# Antibody variants against an HTH arsR-type domain-containing protein

Target, a bacterial HTH arsR-type domain-containing protein: MNLLKINKVLANQTRLDILKWLKNPEKNFPPHQDIKHFDFGVCVNNIRDKSGLSQSTISLYMSTMENVKLVILTRVGKWSYYKRNEETIANYLAEISKQLI

Starting antibody Fv, with heavy and light chains each numbered sequentially: VH: QVQLVQSGAEVKKPGASVKVSCKASGYTLEDYIIEWVRQAPRQGLEWMGEILPLFGSTRLNQKFKDRVTMTRDTSTSTVYMELSSLRSEDTAVYYCARLDERGAMDYWGQGTLVTVSS VL: DIVMTQTPLSLSVTPGQPASISCRSSQSLLGRYGHIFLYWYLHKPGQPPQLLIYEASKRASGVPDRFSGSGSGTDFTLKISRVEAEDVGVYYCMQGFDNPTTFGGGTKVEIK

Computed backbone of the complex, before any changes:
């Protein structure tokens, strides 16, 4: 696990907020028109709409978070869905606790 | 204070390449997306793409296909835009701009004139 | 691509008089949560472009209150209540709703 890379990704309020929103997708997002559940996570268009940032900016943020495995990408047709990688987040928290506490 | 300083004007022949630099100061380059926008003579602004310098990820306007490359050097706080296979219609002023948390370009470089002449 | 159409192409304004610039998008720029992906920039002679308005109606820091933006969906307006000499330049609308980012064709504002 590259702890410094993950810290750098989380050092942005919008990227941190996105992880918080993805924790409870039913509470924070409408279901997609074609997929009415959140098993694959949230469509990138819904993340754009909630953040208020451009489509290309949110796409860059999500790919950056996926590169350090904080989120998992699933492609369904032309649509990109993102959900939290709970394994990575748990391992990150354990490592932070081990080094700082 | 935030400042973006670009490289100087260039004159190129058709088929050549140009690489424009944009040096950031007054903030940490890795923290903000840099936009590239151009303006041809008597024309409006045209978005070319963007780079997140943190890991060098980019999104490019497909109009330019494989002709545009965006890179960064975090050790010098500099981003680069390279446009290859130049045509006369690529004659323009090229701008870098910082993208803020509102999705707005809050600070712009001074612009770099690239002239492509046969 | 989202087409942004500005009108007029140019304005000649007597100092102290109002100016109004229209921007129309080929599709709605309103997100599901009320965010509006519409921005205004001013490109003064000899200076880089500068941000005036974000989210269609919100003034950027340091922008005088004589500048106001309005609209949602596809029709947007930038108003200058009293044009001053320092307001001369080309005004651009921009959308951030879909890739690629696109600008309007610009509106040149001059003092007569």
């Amino acid at each position: 696990m590259n702890l410094l890379k993950i810290n750098k990704v989380l050092a942005n309020q919008t990227r941190l907020d996105i992880l918080k929103w993805l924790k409870n997708p039913e509470k924070n997002f409408p279901p997609h028109q074609d997929i009415k559940h959140f098993d694959f996570g949230v469509c990138v268009n819904n993340i754009r709409d909630k953040s208020g940032l451009s489509q290309s900016t949110i796409s860059l943020y999500m790919s950056t978070m996926e590169n350090v495995k904080l989120v998992i990408l699933t492609r369904v047709g032309k649509w990109s869905y993102y959900k939290r990688n709970e394994e990575t987040i748990a391992n990150y928290l354990a490592e932070i606790s081990k080094q700082l506490i | 204070q935030v400042q973006l300083v670009q490289s100087g004007a260039e004159v190129k022949k058709p088929g050549a390449s140009v690489k424009v630099s944009c040096k950031a100061s007054g903030y940490t380059l890795e923290d903000y997306i840099i936009e590239w926008v151009r303006q041809a003579p008597r024309q409006g602004l045209e978005w070319m793409g963007e780079i997140l310098p943190l890991f060098g990820s980019t999104r490019l306007n497909q109009k330019f296909k494989d002709r545009v490359t965006m890179t960064r050097d975090t050790s010098t706080s500099t981003v680069y835009m390279e446009l290859s296979s130049l045509r006369s219609e690529d004659t323009a002023v090229y701008y870098c701009a910082r993208l803020d948390e509102r999705g707005a370009m809050d600070y712009w470089g001074q612009g770099t004139l690239v002239t492509v002449s046969s | 691509d989202i087409v942004m159409t500005q009108t007029p192409l140019s304005l000649s304004v007597t100092p102290g008089q109002p100016a109004s610039i229209s921007c129309r998008s080929s599709q709605s720029l309103l997100g599901r949560y009320g965010h509006i992906f519409l921005y205004w920039y001013l490109h003064k002679p000899g200076q880089p472009p500068q941000l005036l308005i974000y989210e269609a109606s919100k003034r950027a820091s340091g922008v005088p209150d004589r500048f106001s933006g309005s609209g949602s969906g596809t029709d947007f307006t930038l108003k200058i209540s009293r044009v001053e000499a320092e307001d001369v330049g080309v005004y651009y609308c921009m959308q951030g709703f879909d890739n690629p980012t696109t600008f309007g064709g610009g509106t040149k504002v001059e003092i007569k």

Every structure and every effect on binding described here comes from computation, not from experiment.

## Heavy Leu54Val + light Thr101Tyr

How does the starting design respond to heavy Leu54Val + light Thr101Tyr?

Predicted affinity decreases sharply, so the starting design remains the running best. Heavy Leu54, in CDR-H2, rests against target Lys8 and Val9, while light Thr101, in CDR-L3, has no stable contact. The variant cannot be placed reliably on the target, leaving its contacts unknown. Valine may be too short or tyrosine too bulky, but their effects cannot be separated.

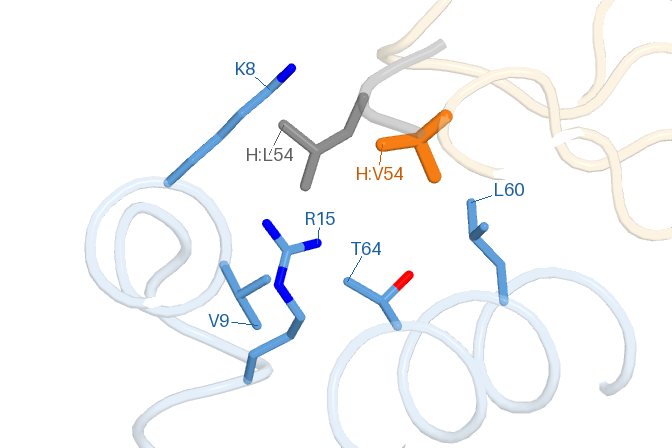
Heavy Leu54Val is shown near target Lys8 and Val9, with the old side chain gray, the new one orange and target residues blue. Throughout, dashed lines are the polar contacts of just the one model drawn; the discussion ignores those that don't recur across predictions.

## Heavy Leu52Ser + heavy Arg102Tyr

What follows from heavy Leu52Ser + heavy Arg102Tyr?

This variant is a poorer predicted binder and is set aside. Heavy Leu52, in CDR-H2, lies against target Tyr61 and Thr64, whereas serine only grazes Thr64. Heavy residue 102, in CDR-H3, skims target Gly52 and Leu53 with either side chain. Lost hydrophobic packing at position 52 is therefore the likelier cause.

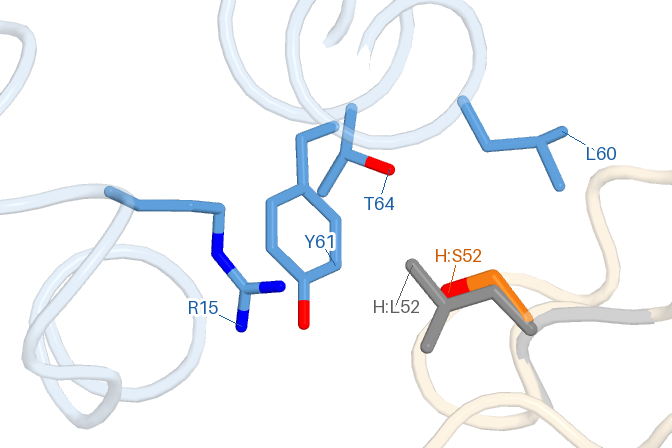
Heavy Leu52Ser is shown with target Leu60, Tyr61 and Thr64.

## Heavy Phe55Gly + heavy Leu99Arg

Does heavy Phe55Gly + heavy Leu99Arg alter predicted binding?

The pair is predicted to be tolerated, with no clear gain, and is not kept. Glycine gives up the CDR-H2 ring's contacts with target Lys5, Val9, Thr64 and Val68. In CDR-H3, arginine trades leucine's packing against target Thr57 for a hydrogen bond to Ser56. That bond may offset the loss, as may new contacts from heavy Leu52, Leu54 and Ser57.

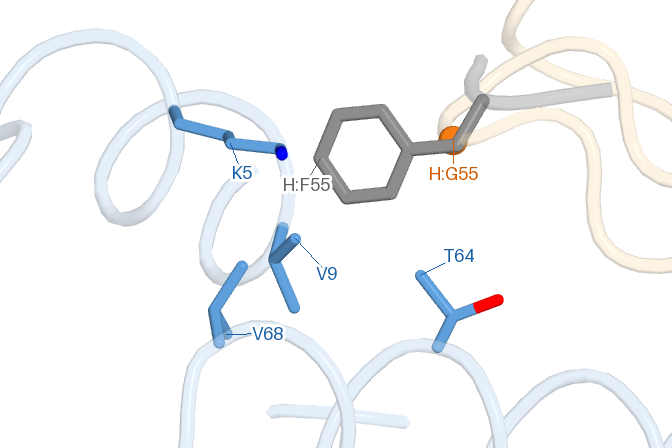
Heavy Phe55Gly appears beside target Lys5, Val9, Thr64 and Val68.

## Heavy Phe55Leu

What does heavy Phe55Leu do on its own?

Predicted affinity increases, and this variant becomes the running best. Leucine keeps the contacts with target Lys5, Val9 and Thr64, and meets Asn67 instead of Val68. Heavy Ser57, Arg59 and Glu101 gain hydrogen bonds to target Thr64, Ser56 and Tyr61, respectively. A smaller side chain that is still hydrophobic may let its neighbours settle more closely.

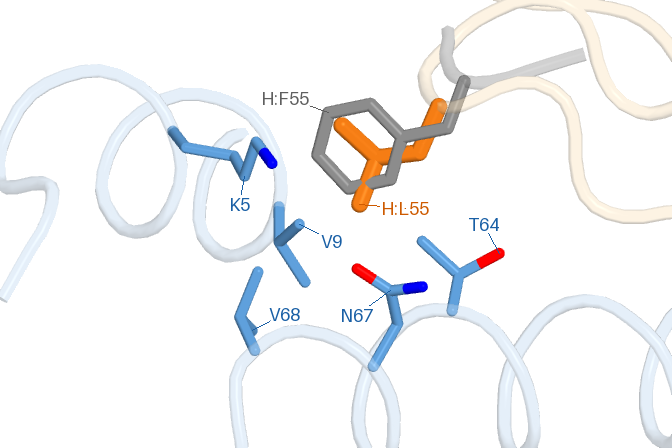
Heavy Phe55Leu is drawn with target Lys5, Val9, Thr64, Asn67 and Val68.

## Heavy Leu29Phe + heavy Ser57Ile

How does the running best fare with heavy Leu29Phe + heavy Ser57Ile?

The combination is predicted to be advantageous, and both substitutions are carried forward. At heavy position 57, in CDR-H2, serine's hydrogen bond to target Thr64 gives way to isoleucine packing across Ser63, Thr64 and Asn67. Covering more of this helix plausibly helps. Heavy residue 29, in CDR-H1, has no lasting target contact in either form, though it could contribute indirectly.

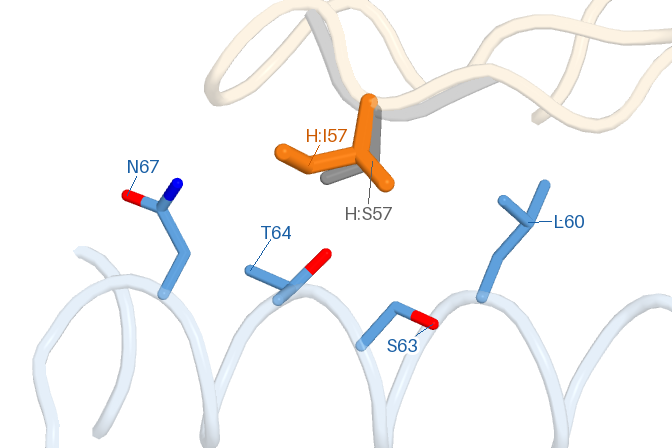
Heavy Ser57Ile is shown beside target Ser63, Thr64 and Asn67.

## Heavy Leu54Phe

What is the effect of heavy Leu54Phe?

It is predicted to be severely damaging, so leucine stays. The ring still meets target Lys8 and Val9 and also reaches Thr64. However, heavy Leu55 loses target Val9, and heavy Glu101 loses its backbone hydrogen bond with target Ser54 and its packing against Thr57. The extra bulk seems to make a local contact at the expense of the wider fit.

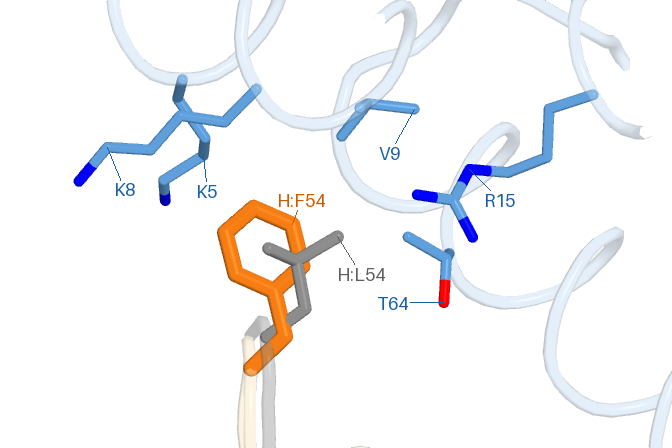
Heavy Leu54Phe appears with target Lys8, Val9 and Thr64.

## Heavy Glu101Asn

How does heavy Glu101Asn compare with the running best?

It is a poorer predicted binder and is dropped. Heavy Glu101, in CDR-H3, nestles against target Leu53, Thr57 and Tyr61, hydrogen-bonding to Tyr61 through its side chain and to Ser54 and Thr57 through its backbone. Asparagine retains only a faint touch on target Leu53. The shorter, neutral side chain probably cannot anchor the loop in the same place.

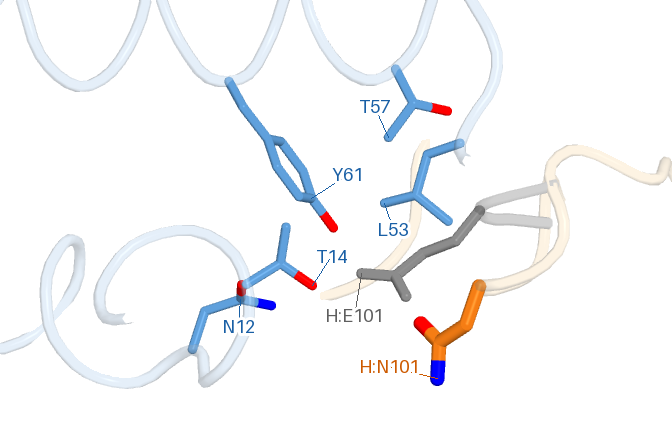
Heavy Glu101Asn is drawn among target Leu53, Thr57 and Tyr61.

## Heavy Glu50Val + heavy Arg102Leu

What happens with heavy Glu50Val + heavy Arg102Leu?

Predicted affinity is about unchanged, and the running best stands. Valine in CDR-H2 keeps glutamate's packing against target Leu60 but loses its hydrogen bond to Ser56, while heavy residue 102 remains marginal. Heavy Glu101 loses some contacts, and light Asn99 gains others with target Gln55 and Ser56. These shifts may roughly cancel.

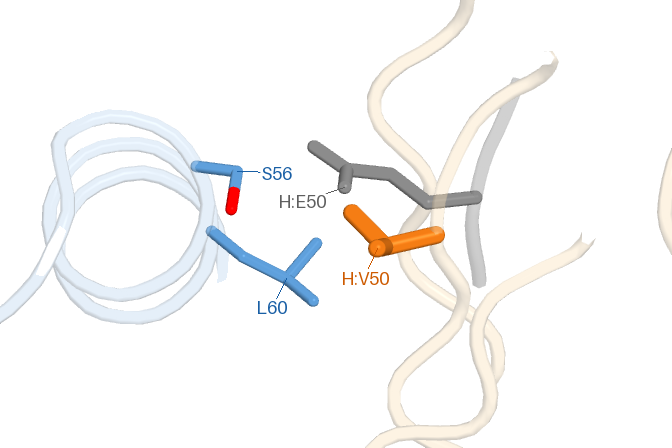
Heavy Glu50Val is shown with target Ser56 and Leu60.

## Heavy Asp100Thr + light Asn99Gly

Where does heavy Asp100Thr + light Asn99Gly leave the design?

The variant is a better predicted binder and takes over as the running best. Heavy residue 100, in CDR-H3, only brushes target Thr57 before and after. In CDR-L3, light Asn99 hydrogen-bonds to target Ser59, whereas glycine merely grazes Gln55. These contacts do not explain the gain. Removing a charge or freeing the backbone might help, but neither substitution can be credited alone.

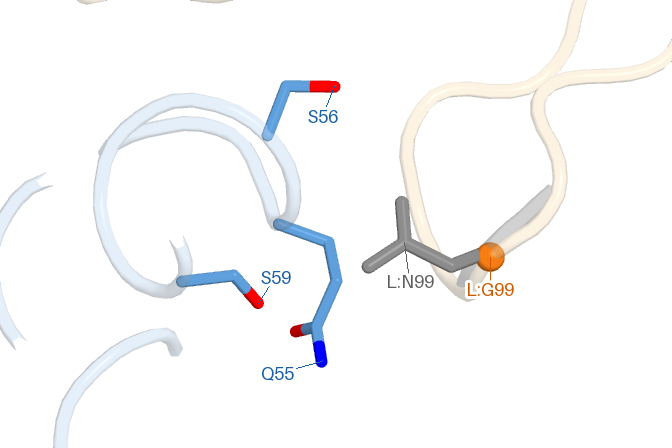
Light Asn99Gly appears near target Gln55, Ser56 and Ser59.

## Heavy Leu54Tyr + heavy Leu55Gln

What comes of heavy Leu54Tyr + heavy Leu55Gln?

Predicted affinity decreases greatly, and both leucines are retained. Tyrosine keeps the packing against target Lys8 and Val9 and adds a hydrogen bond to the Lys5 backbone. Glutamine hydrogen-bonds to target Thr64 and Asn67 but no longer covers Lys5 and Val9. Heavy Ile33, Leu52 and Ile57 also lose some packing. The added polar bonds apparently cannot replace a snug hydrophobic fit.

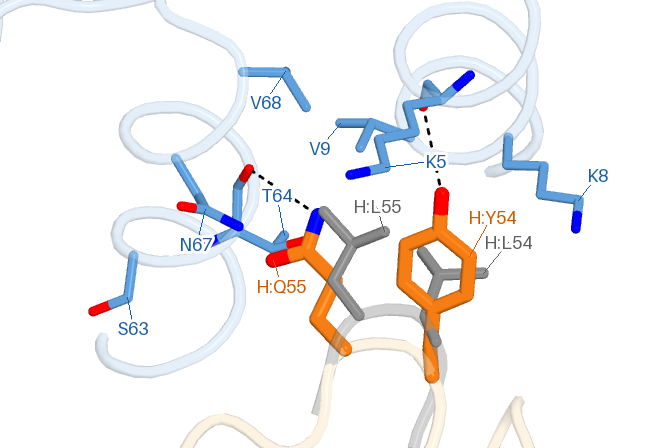
Heavy Leu54Tyr + heavy Leu55Gln is drawn with target Lys5, Lys8, Val9, Thr64 and Asn67.

## Heavy Glu101Asp + light His35Phe

Does heavy Glu101Asp + light His35Phe shift predicted affinity?

The pair is predicted to be damaging and is not adopted. Aspartate preserves the charge and the backbone bonds to target Ser54 and Thr57, but loses glutamate's hydrogen bonds to Asn12 and Tyr61 and its packing against Thr57 and Tyr61. Light residue 35, in CDR-L1, contacts target Gly52 either way. Together with heavy Glu101Asn, this suggests that glutamate's reach matters, although the light substitution may share the blame.

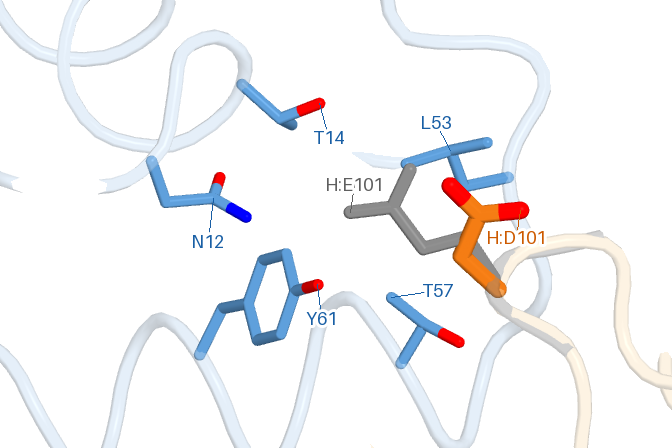
Heavy Glu101Asp is shown among target Asn12, Leu53, Thr57 and Tyr61.

## Light Arg32Tyr + light Phe37Tyr

How does the design respond to light Arg32Tyr + light Phe37Tyr?

Together these CDR-L1 substitutions are predicted to be tolerated, leaving the running best in place. Like arginine, light Tyr32 lies against target Pro30 and Asp49 and bonds to Asp49 through its backbone. Light Tyr37 keeps target Arg48 and Ser54, but exchanges packing against Gly52 and Leu53 for a hydrogen bond to the Leu53 backbone, seemingly an even trade.

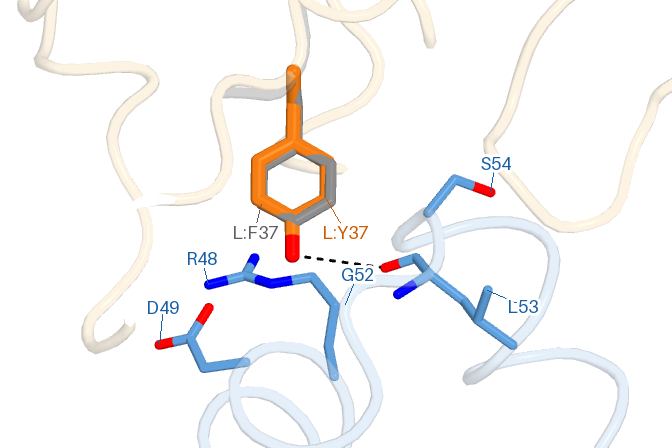
Light Phe37Tyr appears beside target Arg48, Gly52, Leu53 and Ser54.

## Heavy Ile33Asp + heavy Glu50Met

What does heavy Ile33Asp + heavy Glu50Met produce?

The result is a far poorer predicted binder, which is discarded. Heavy Ile33, in CDR-H1, sits against target Thr57 and Leu60, which aspartate scarcely reaches. Methionine keeps glutamate's packing against target Ser56 and Leu60 without the hydrogen bond to Ser56. Since the heavy Glu50Val variant also lacks that bond, the stronger suspect is aspartate, which puts a charge beside a largely nonpolar patch.

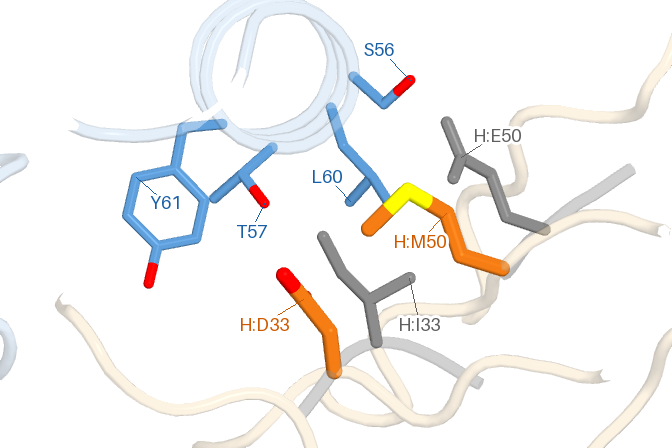
Heavy Ile33Asp + heavy Glu50Met is drawn with target Ser56, Thr57, Leu60 and Tyr61.

## Heavy Ile57Pro + light Leu30Val

How does heavy Ile57Pro + light Leu30Val fare?

Predicted affinity holds roughly steady, and neither substitution is carried forward. Proline keeps isoleucine's contacts with target Ser63 and Thr64 but not Asn67, so its compact nonpolar ring may cover enough of the helix. Light residue 30, in CDR-L1, makes no persistent contact as leucine or valine.

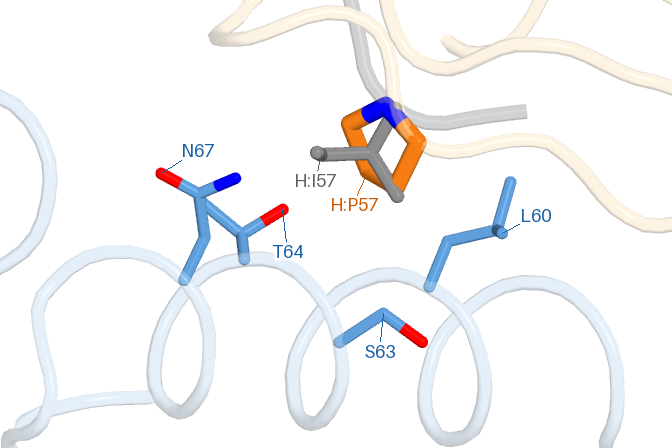
Heavy Ile57Pro is shown near target Ser63, Thr64 and Asn67.

## Heavy Arg102Gly

What is the consequence of heavy Arg102Gly?

It is predicted to be tolerated, and the running best is unchanged. Arginine and glycine alike only skim target Leu53 and Ser54, so this side chain appears to contribute little. That supports heavy Leu52Ser as the likelier problem in its pairing with heavy Arg102Tyr.

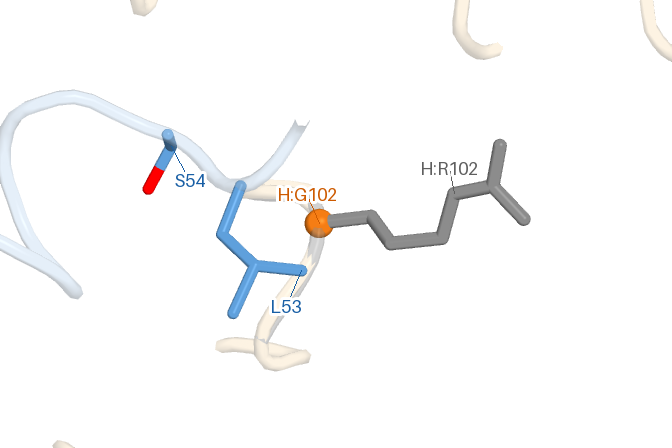
Heavy Arg102Gly appears with target Leu53 and Ser54.

## Heavy Asp31Asn + light Arg32Lys

What results from heavy Asp31Asn + light Arg32Lys?

The variant is a comparable predicted binder and is not kept. Heavy residue 31, in CDR-H1, only brushes target Tyr61, charged or not. Light Lys32 loses target Pro30, gains a hydrogen bond to Asn46 and preserves the contacts with Asp49. Because the bond to target Asp49 uses the antibody's backbone, arginine, tyrosine and lysine may all serve here.

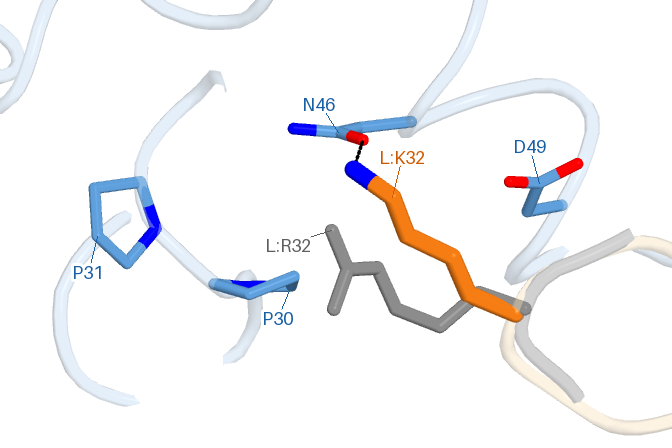
Light Arg32Lys is drawn with target Pro30, Asn46 and Asp49.

## Heavy Leu29Phe + Phe55Leu + Ser57Ile + Asp100Thr, with light Asn99Gly

These substitutions make up the overall best design, a far better predicted binder than the start, with a confidently modelled interface.

Its sequence: VH: QVQLVQSGAEVKKPGASVKVSCKASGYTFEDYIIEWVRQAPRQGLEWMGEILPLLGITRLNQKFKDRVTMTRDTSTSTVYMELSSLRSEDTAVYYCARLTERGAMDYWGQGTLVTVSS VL: DIVMTQTPLSLSVTPGQPASISCRSSQSLLGRYGHIFLYWYLHKPGQPPQLLIYEASKRASGVPDRFSGSGSGTDFTLKISRVEAEDVGVYYCMQGFDGPTTFGGGTKVEIK

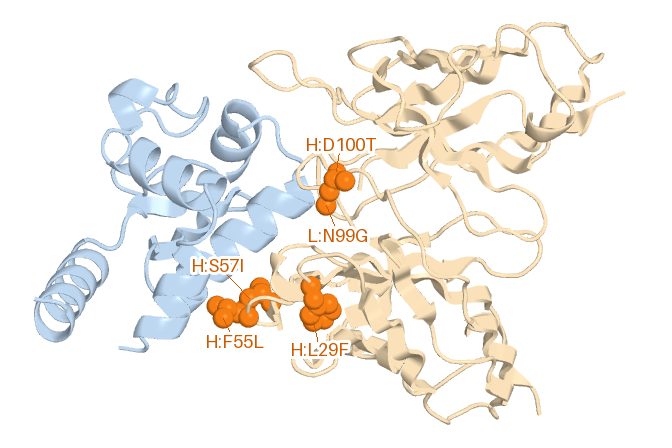
The whole final complex is shown with the target pale blue, the binder pale orange and side chains that differ from the start as orange spheres.

Against this target, the predictions favor medium-sized hydrophobic side chains over the helical surface around target Val9, Leu60, Tyr61 and Thr64. That means isoleucine at heavy 33, leucine at heavy 52, 54 and 55, and isoleucine or proline at heavy 57. They also favor glutamate at heavy 101, long enough to reach target Asn12 and Tyr61 while its backbone bonds to Ser54 and Thr57. Heavy Thr100 and light Gly99 are favored as a pair, for unclear reasons.

The modelled light chain covers target Arg48 to Gln55 with rings at light 33, 35, 37 and 97 and backbone hydrogen bonds from light 32, 96 and 97. The side chains at light 32 and heavy 102 appear to allow variety.

The predictions argue most directly against an aromatic ring at heavy 54 and a shorter side chain at heavy 101. Paired substitutions also caution against valine at heavy 54 and against polar or charged replacements at heavy 33, 52 and 55, even where they add hydrogen bonds.